Biochemist: The target is an outer membrane protein from Enterobacteriaceae.

Target sequence: MKTVNTLAIAAVEVQSTPAGQHKVGTISASAGTNLGSLEDQLAQKADEMGATSYRITSVTGPNTLHGTAVIYK

Starting nanobody, numbered sequentially along the chain: QVQLQESGGGLVQPGGSLRLSCAASGDIFNFKAHGWYRQSPGKQRELVATIYRYGSTNHVYSVKGRFTISRENAKNAWYLQMNSLKPEDTGVYYCHALDELNEYSWGQGTQVTVSS

Structure prediction before any mutation:
Amino acid sequence: MKTVNTLAIAAVEVQSTPAGQHKVGTISASAGTNLGSLEDQLAQKADEMGATSYRITSVTGPNTLHGTAVIYK
Amino acid sequence: QVQLQESGGGLVQPGGSLRLSCAASGDIFNFKAHGWYRQSPGKQRELVATIYRYGSTNHVYSVKGRFTISRENAKNAWYLQMNSLKPEDTGVYYCHALDELNEYSWGQGTQVTVSS
Repeated sequence: MKTVNTLAIAAVEVQSTPAGQHKVGTISASAGTNLGSLEDQLAQKADEMGATSYRITSVTGPNTLHGTAVIYK
Repeated sequence: QVQLQESGGGLVQPGGSLRLSCAASGDIFNFKAHGWYRQSPGKQRELVATIYRYGSTNHVYSVKGRFTISRENAKNAWYLQMNSLKPEDTGVYYCHALDELNEYSWGQGTQVTVSS
């Protein structure tokens, strides 16, 4: 796992493409039936990638939640 | 804005341990993330560890296996247990929180010095 040496703060979830930022990738995660666990996993992956923000683009289920998000910098 | 106060820093020999505490002025149950950052002289702050709303944690590679973040919602506090300290861990450690309004709060910092 690659760590970022520059200043980073916890990425924020946004509902649309944030002003002044650009898409730098996509991430995905799976969780059981708990949406909060899925949200934590996506936030963690965004932070690991050094993203400033992320936007959740899909959540599918019902038995095992799968989520995708676009990450921005 | 919640106000944050760090404590627990100090001088410690290599291989030693310290436990940092961050006390918040308000209820931290609904915050999105709580974390610790550090800053060495002449460098920008770097992430050390984060704990998220539902309990997941993230630690930067250089501290994995040595540092552990934890949280006590009933006490409005979170902690960084630092074991096997090395001289390169020296710096000012800041606690940090991201609230429900996507606003960041930072503490004033506590000095950690690792030297013989």

Structural biologist: All structures and outcomes here are computed rather than measured, so real binding may differ.

Biochemist: Does binding rise after Y54R?

Structural biologist: No, it is predicted to fall. The binder's Y54, in CDR2, lies against G36 and D40 of a target helix, and its backbone hydrogen-bonds to D40. Arginine might seem suited to an acidic neighbor, but the variant has no reliable docked pose.

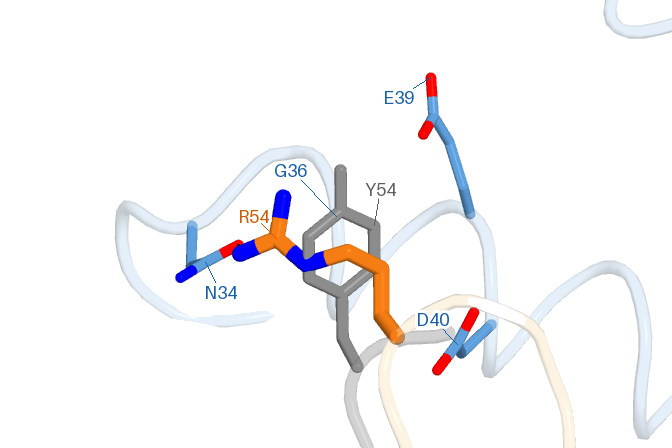
Y54R near target N34, G36, E39 and D40, with the old side chain gray, the new one orange and target residues blue. In every panel, a dashed line is a polar contact in that particular model; some don't hold up in repeat predictions, and the text doesn't count them.

Biochemist: Does Y54G/L98F make this a weaker binder?

Structural biologist: Yes, weaker in the prediction. It removes the ring covering target G36 and enlarges the CDR3 leucine that touches target V12. The docking becomes uncertain, and this pair alone cannot show which substitution is responsible.

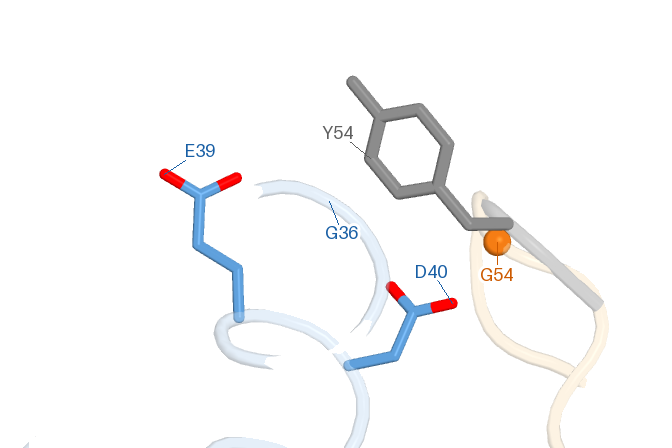
Y54G near target G36, E39 and D40.

Biochemist: Would Y54L improve, impair or maintain binding?

Structural biologist: It likely impairs it. Leucine is hydrophobic, yet no dependable pose emerges. Target G36 has no side chain, so a flat ring may cover that stretch of helix better than a branched one can.

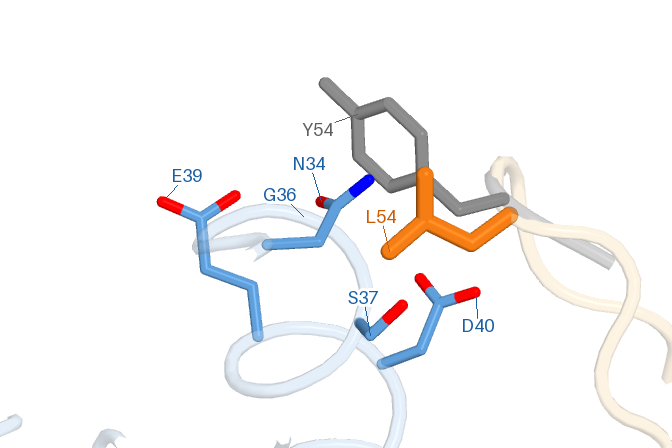
Y54L, laid onto the earlier design's pose, near target N34, G36, S37, E39 and D40.

Biochemist: Is L98F alone predicted to improve on the parent sequence?

Structural biologist: No, it is a step backward. The binder's L98 meets V12 in a target loop, and with phenylalanine the placement becomes unreliable. The rigid ring may be too bulky there.

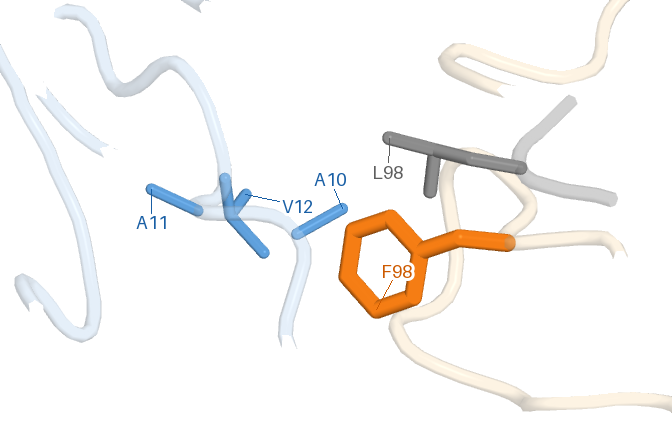
L98F near target A10, A11 and V12.

Biochemist: Consider Y54G alone. Does it raise, lower or preserve binding?

Structural biologist: It lowers predicted binding, again without a trustworthy pose, so each half of the earlier pair is unfavorable by itself. Arginine, leucine and glycine all fall short of tyrosine, suggesting that its ring matters against target G36 and D40. The starting sequence remains the parent.

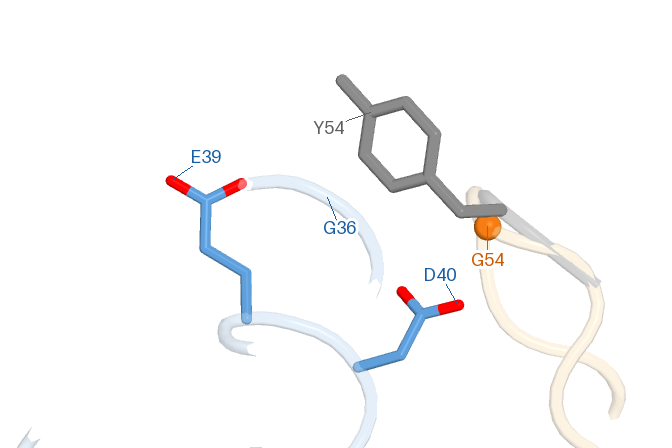
Y54G near target G36, E39 and D40.

Biochemist: Does binding rise after K32R?

Structural biologist: Yes, predicted binding rises sharply. The binder's K32, in CDR1, has no lasting target contact, whereas arginine forms a salt bridge with target E13. The charge is the same, so the longer reach and broader hydrogen-bonding head of arginine probably make the difference. Binder Y54 also picks up target E39. K32R joins the parent sequence.

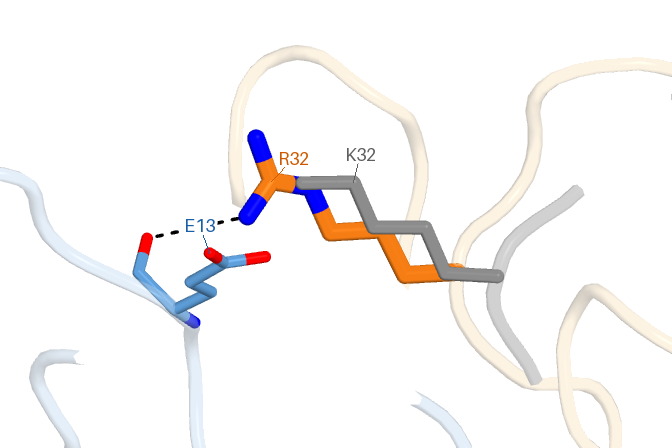
K32R with target E13.

Biochemist: Does S56L weaken binding?

Structural biologist: No, the modelled binding is much stronger. In CDR2, serine contacts only target D40. Leucine gives up the side-chain hydrogen bond, keeps the backbone one, and spreads across target D40, Q41 and Q44. Those polar residues have carbon-rich stems, which plausibly offer leucine a surface to cover. Binder Y37 also gains contact with target L7. S56L is carried forward.

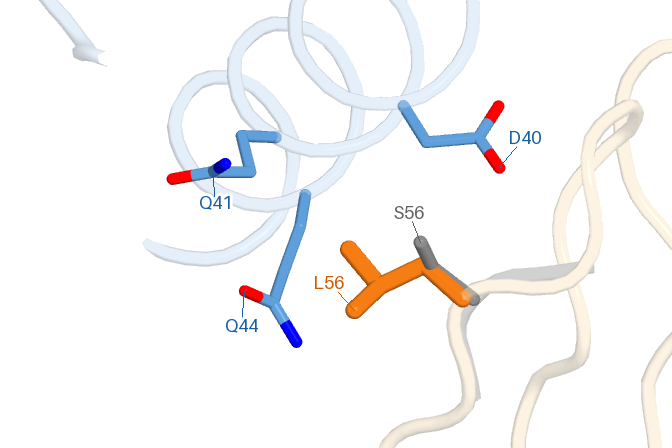
S56L with target D40, Q41 and Q44.

Biochemist: What would you estimate for A33N?

Structural biologist: It likely impairs binding. This CDR1 alanine only grazes target A10. Asparagine brushes target A10 and D47 without forming a hydrogen bond, and binder L98 loses its packing against A10. A larger polar group may disturb the fit while offering nothing back.

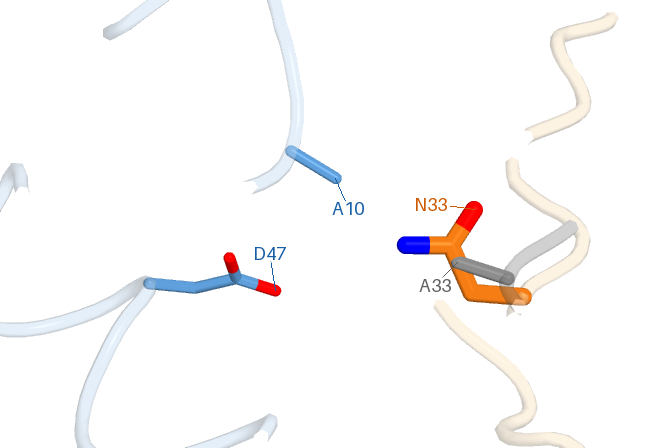
A33N near target A10 and D47.

Biochemist: Is E100R predicted to beat the parent sequence?

Structural biologist: No, it is a large step backward. Neither residue at this CDR3 position holds a target contact, yet binder R45 loses its packing on target L7, and binder Y104 its packing on target A10. Reversing the charge might reposition CDR3, but the local contacts do not explain the loss.

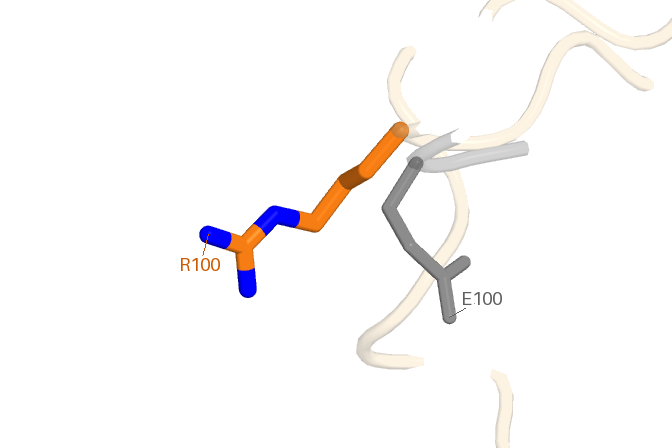
E100R, with no target residue close enough to draw.

Biochemist: Consider L98V. What happens to binding?

Structural biologist: It drops steeply in the prediction. Leucine now rests on both target A10 and V12, while the shorter valine only skims A10. Binder Y104 also loses its packing there. Together with L98F, this suggests a site that suits leucine's size and shape.

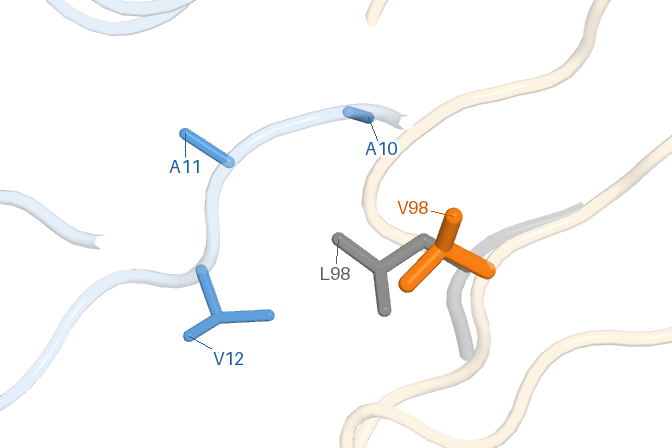
L98V near target A10, A11 and V12.

Biochemist: Does binding rise after H34L/T57K?

Structural biologist: Yes, it is predicted to rise. Position 34, in CDR1, has no stable target contact either way, and position 57, in CDR2, just brushes target Q44 before and after. Elsewhere, binder Y37, H96 and W106 gain packing on target I9, although binder Y104 loses its packing on target A10. The benefit looks indirect and cannot be assigned to either substitution. Both enter the parent sequence.

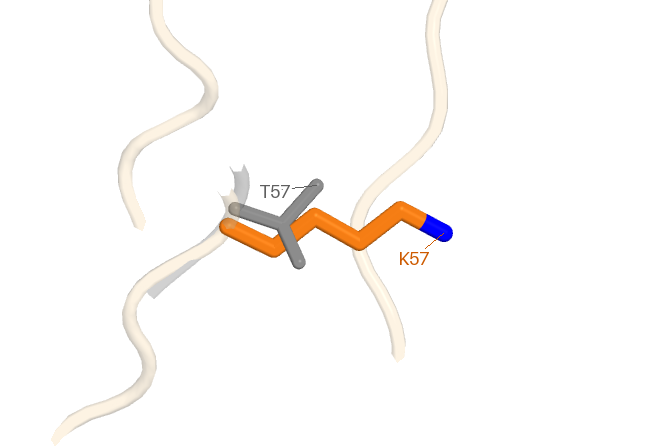
T57K, with no target residue close enough to draw.

Biochemist: Does Y52D make it a weaker binder?

Structural biologist: Yes, far weaker by prediction, with no convincing pose. The binder's Y52, in CDR2, lies along helix residues D40, A43, Q44 and D47 of the target and hydrogen-bonds to D47. Aspartate removes that broad surface and probably meets repulsion from the target's acidic side chains.

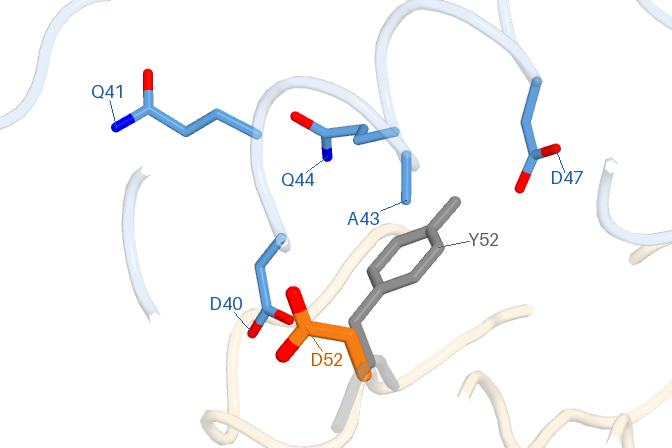
Y52D, laid onto the earlier design's pose, near target D40, Q41, A43, Q44 and D47.

Biochemist: Would N30S improve, impair or maintain binding?

Structural biologist: It likely maintains it. Neither asparagine nor serine at this CDR1 position engages the target consistently, so the swap appears to matter little. The parent keeps N30.

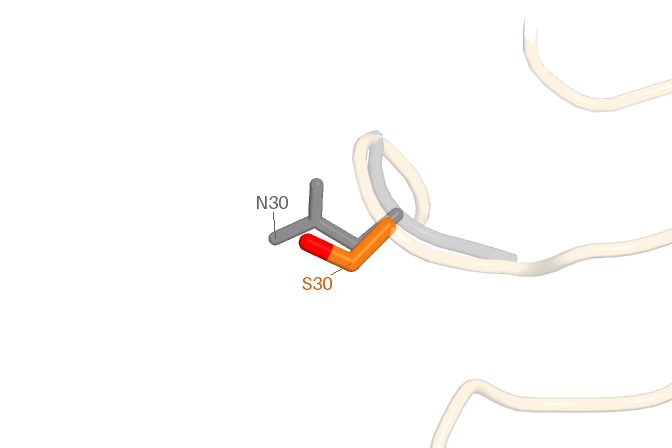
N30S, with no target residue close enough to draw.

Biochemist: Is Y52R/N58L a predicted improvement?

Structural biologist: No, it is a major setback. Arginine forms a salt bridge with target D47 and a hydrogen bond to the backbone of target A11, but loses tyrosine's packing on Q44 and D47. In the same CDR, leucine still touches target Q44 but cannot make asparagine's hydrogen bond to it. Binder R53 loses its backbone bond to target D40, and binder W106 leaves target L7. The new salt bridge apparently cannot compensate, though neither substitution is isolated.

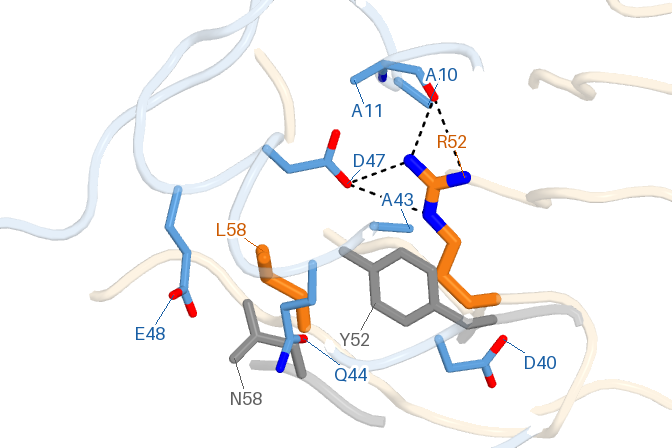
Y52R/N58L with target A10, A11, D40, A43, Q44, D47 and E48.

Biochemist: Consider R32K/Y52F. Does it raise, lower or preserve binding?

Structural biologist: It greatly lowers expected binding, and the pose becomes uncertain. Both substitutions look conservative, but one removes the arginine paired with target E13 and the other the hydroxyl bonded to target D47. Undoing K32R probably contributes, so the cost of losing the hydroxyl alone is unknown.

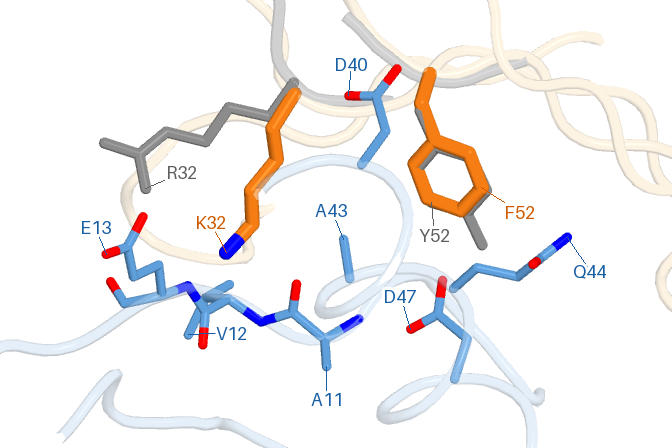
R32K/Y52F, laid onto the earlier design's pose, near target A11, V12, E13, D40, A43, Q44 and D47.

Biochemist: Does binding rise after R53K?

Structural biologist: No, the prediction stays roughly flat. This CDR2 residue hydrogen-bonds to target D40 through its backbone, which lysine does equally well. The parent keeps R53.

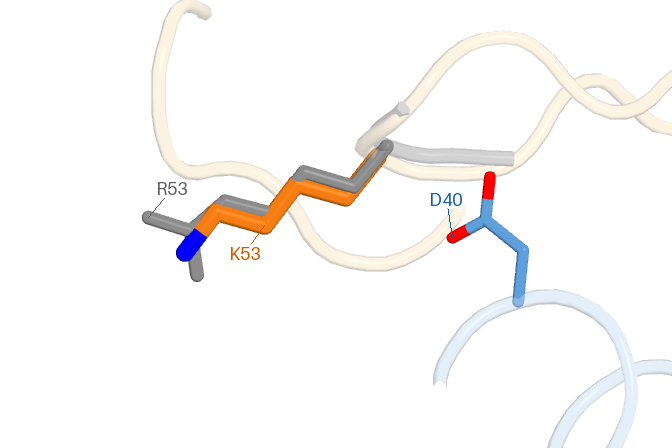
R53K with target D40.

Biochemist: Does L56F weaken binding?

Structural biologist: Yes, it is modelled as weaker. Phenylalanine retains the backbone bond to target D40 and the packing on D40 and Q41, but touches S37 in place of Q44. That suggests reaching Q44 matters more than adding hydrophobic bulk.

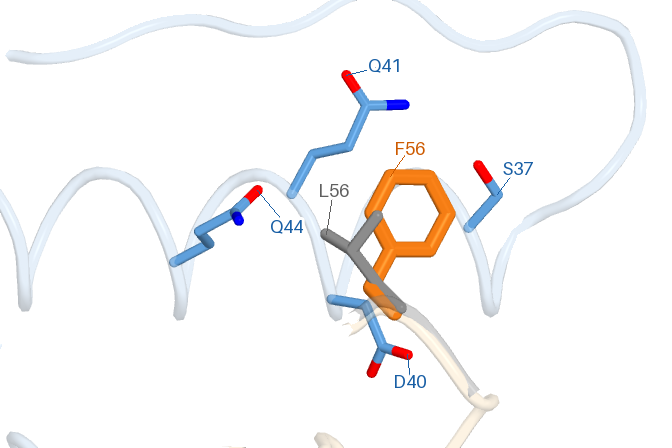
L56F with target S37, D40, Q41 and Q44.

Biochemist: And your estimate for L56I/N58G?

Structural biologist: It likely impairs binding. Isoleucine, like phenylalanine, trades target Q44 for S37, while glycine gives up asparagine's hydrogen bond and packing on Q44. Binder Y104 regains packing on target A10, apparently to little effect. Both substitutions loosen the hold on Q44, so their shares cannot be separated.

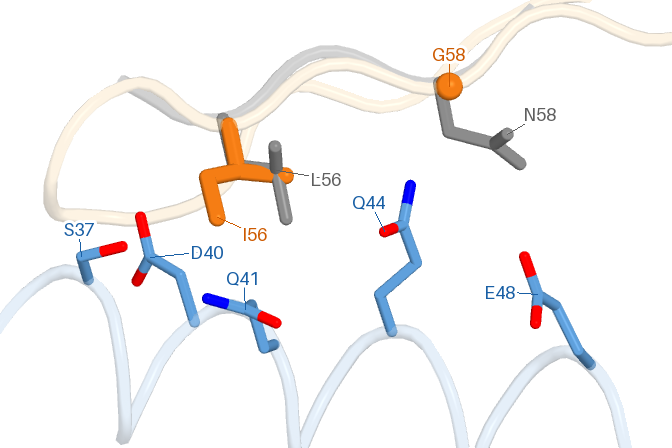
L56I/N58G near target S37, D40, Q41, Q44 and E48.

Biochemist: Which design comes out best overall?

Structural biologist: The one carrying K32R/H34L/S56L/T57K. It has a confidently modelled interface and is predicted to bind far better than the start.

Its sequence is: QVQLQESGGGLVQPGGSLRLSCAASGDIFNFRALGWYRQSPGKQRELVATIYRYGLKNHVYSVKGRFTISRENAKNAWYLQMNSLKPEDTGVYYCHALDELNEYSWGQGTQVTVSS

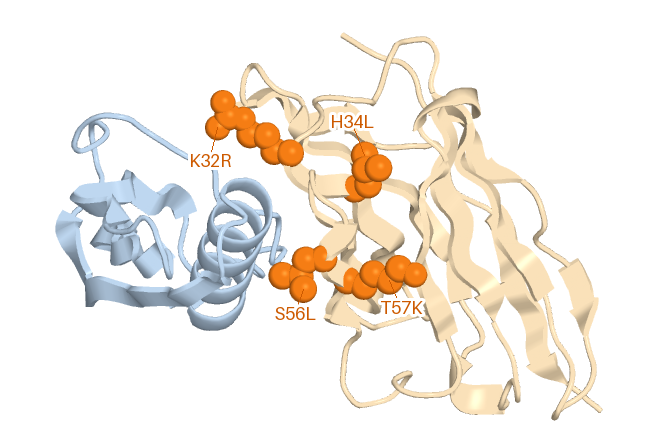
The whole final complex, with the target pale blue, the binder pale orange and side chains that differ from the start as orange spheres.

Biochemist: What does this target want from a binder?

Structural biologist: The predictions favor gripping both its helix and its loop. On the helix, they favor tyrosines at binder positions 52 and 54, leucine at 56 reaching target Q44, and probably asparagine at 58 hydrogen-bonding to that same residue. The binder's backbone from 53 through 56 holds target D40.

On the loop, they favor arginine at 32 for target E13 and leucine at 98 for target A10 and V12. Binder Y37, R45, H96, N102, Y104 and W106, which no variant changes, add packing along target L7 to V12, and Y37, N102 and Y104 also hydrogen-bond to the loop's backbone. H34L/T57K helps as a pair, while N30S and R53K are tolerated.

The predictions argue against replacing either CDR2 tyrosine, resizing L98, putting phenylalanine at 56 or introducing asparagine at 33. They also argue against adding positive charge merely because the site is acidic: arginine helps at 32, where it finds a partner at no evident cost in packing, but variants carrying it at 52, 54 or 100 all fare worse.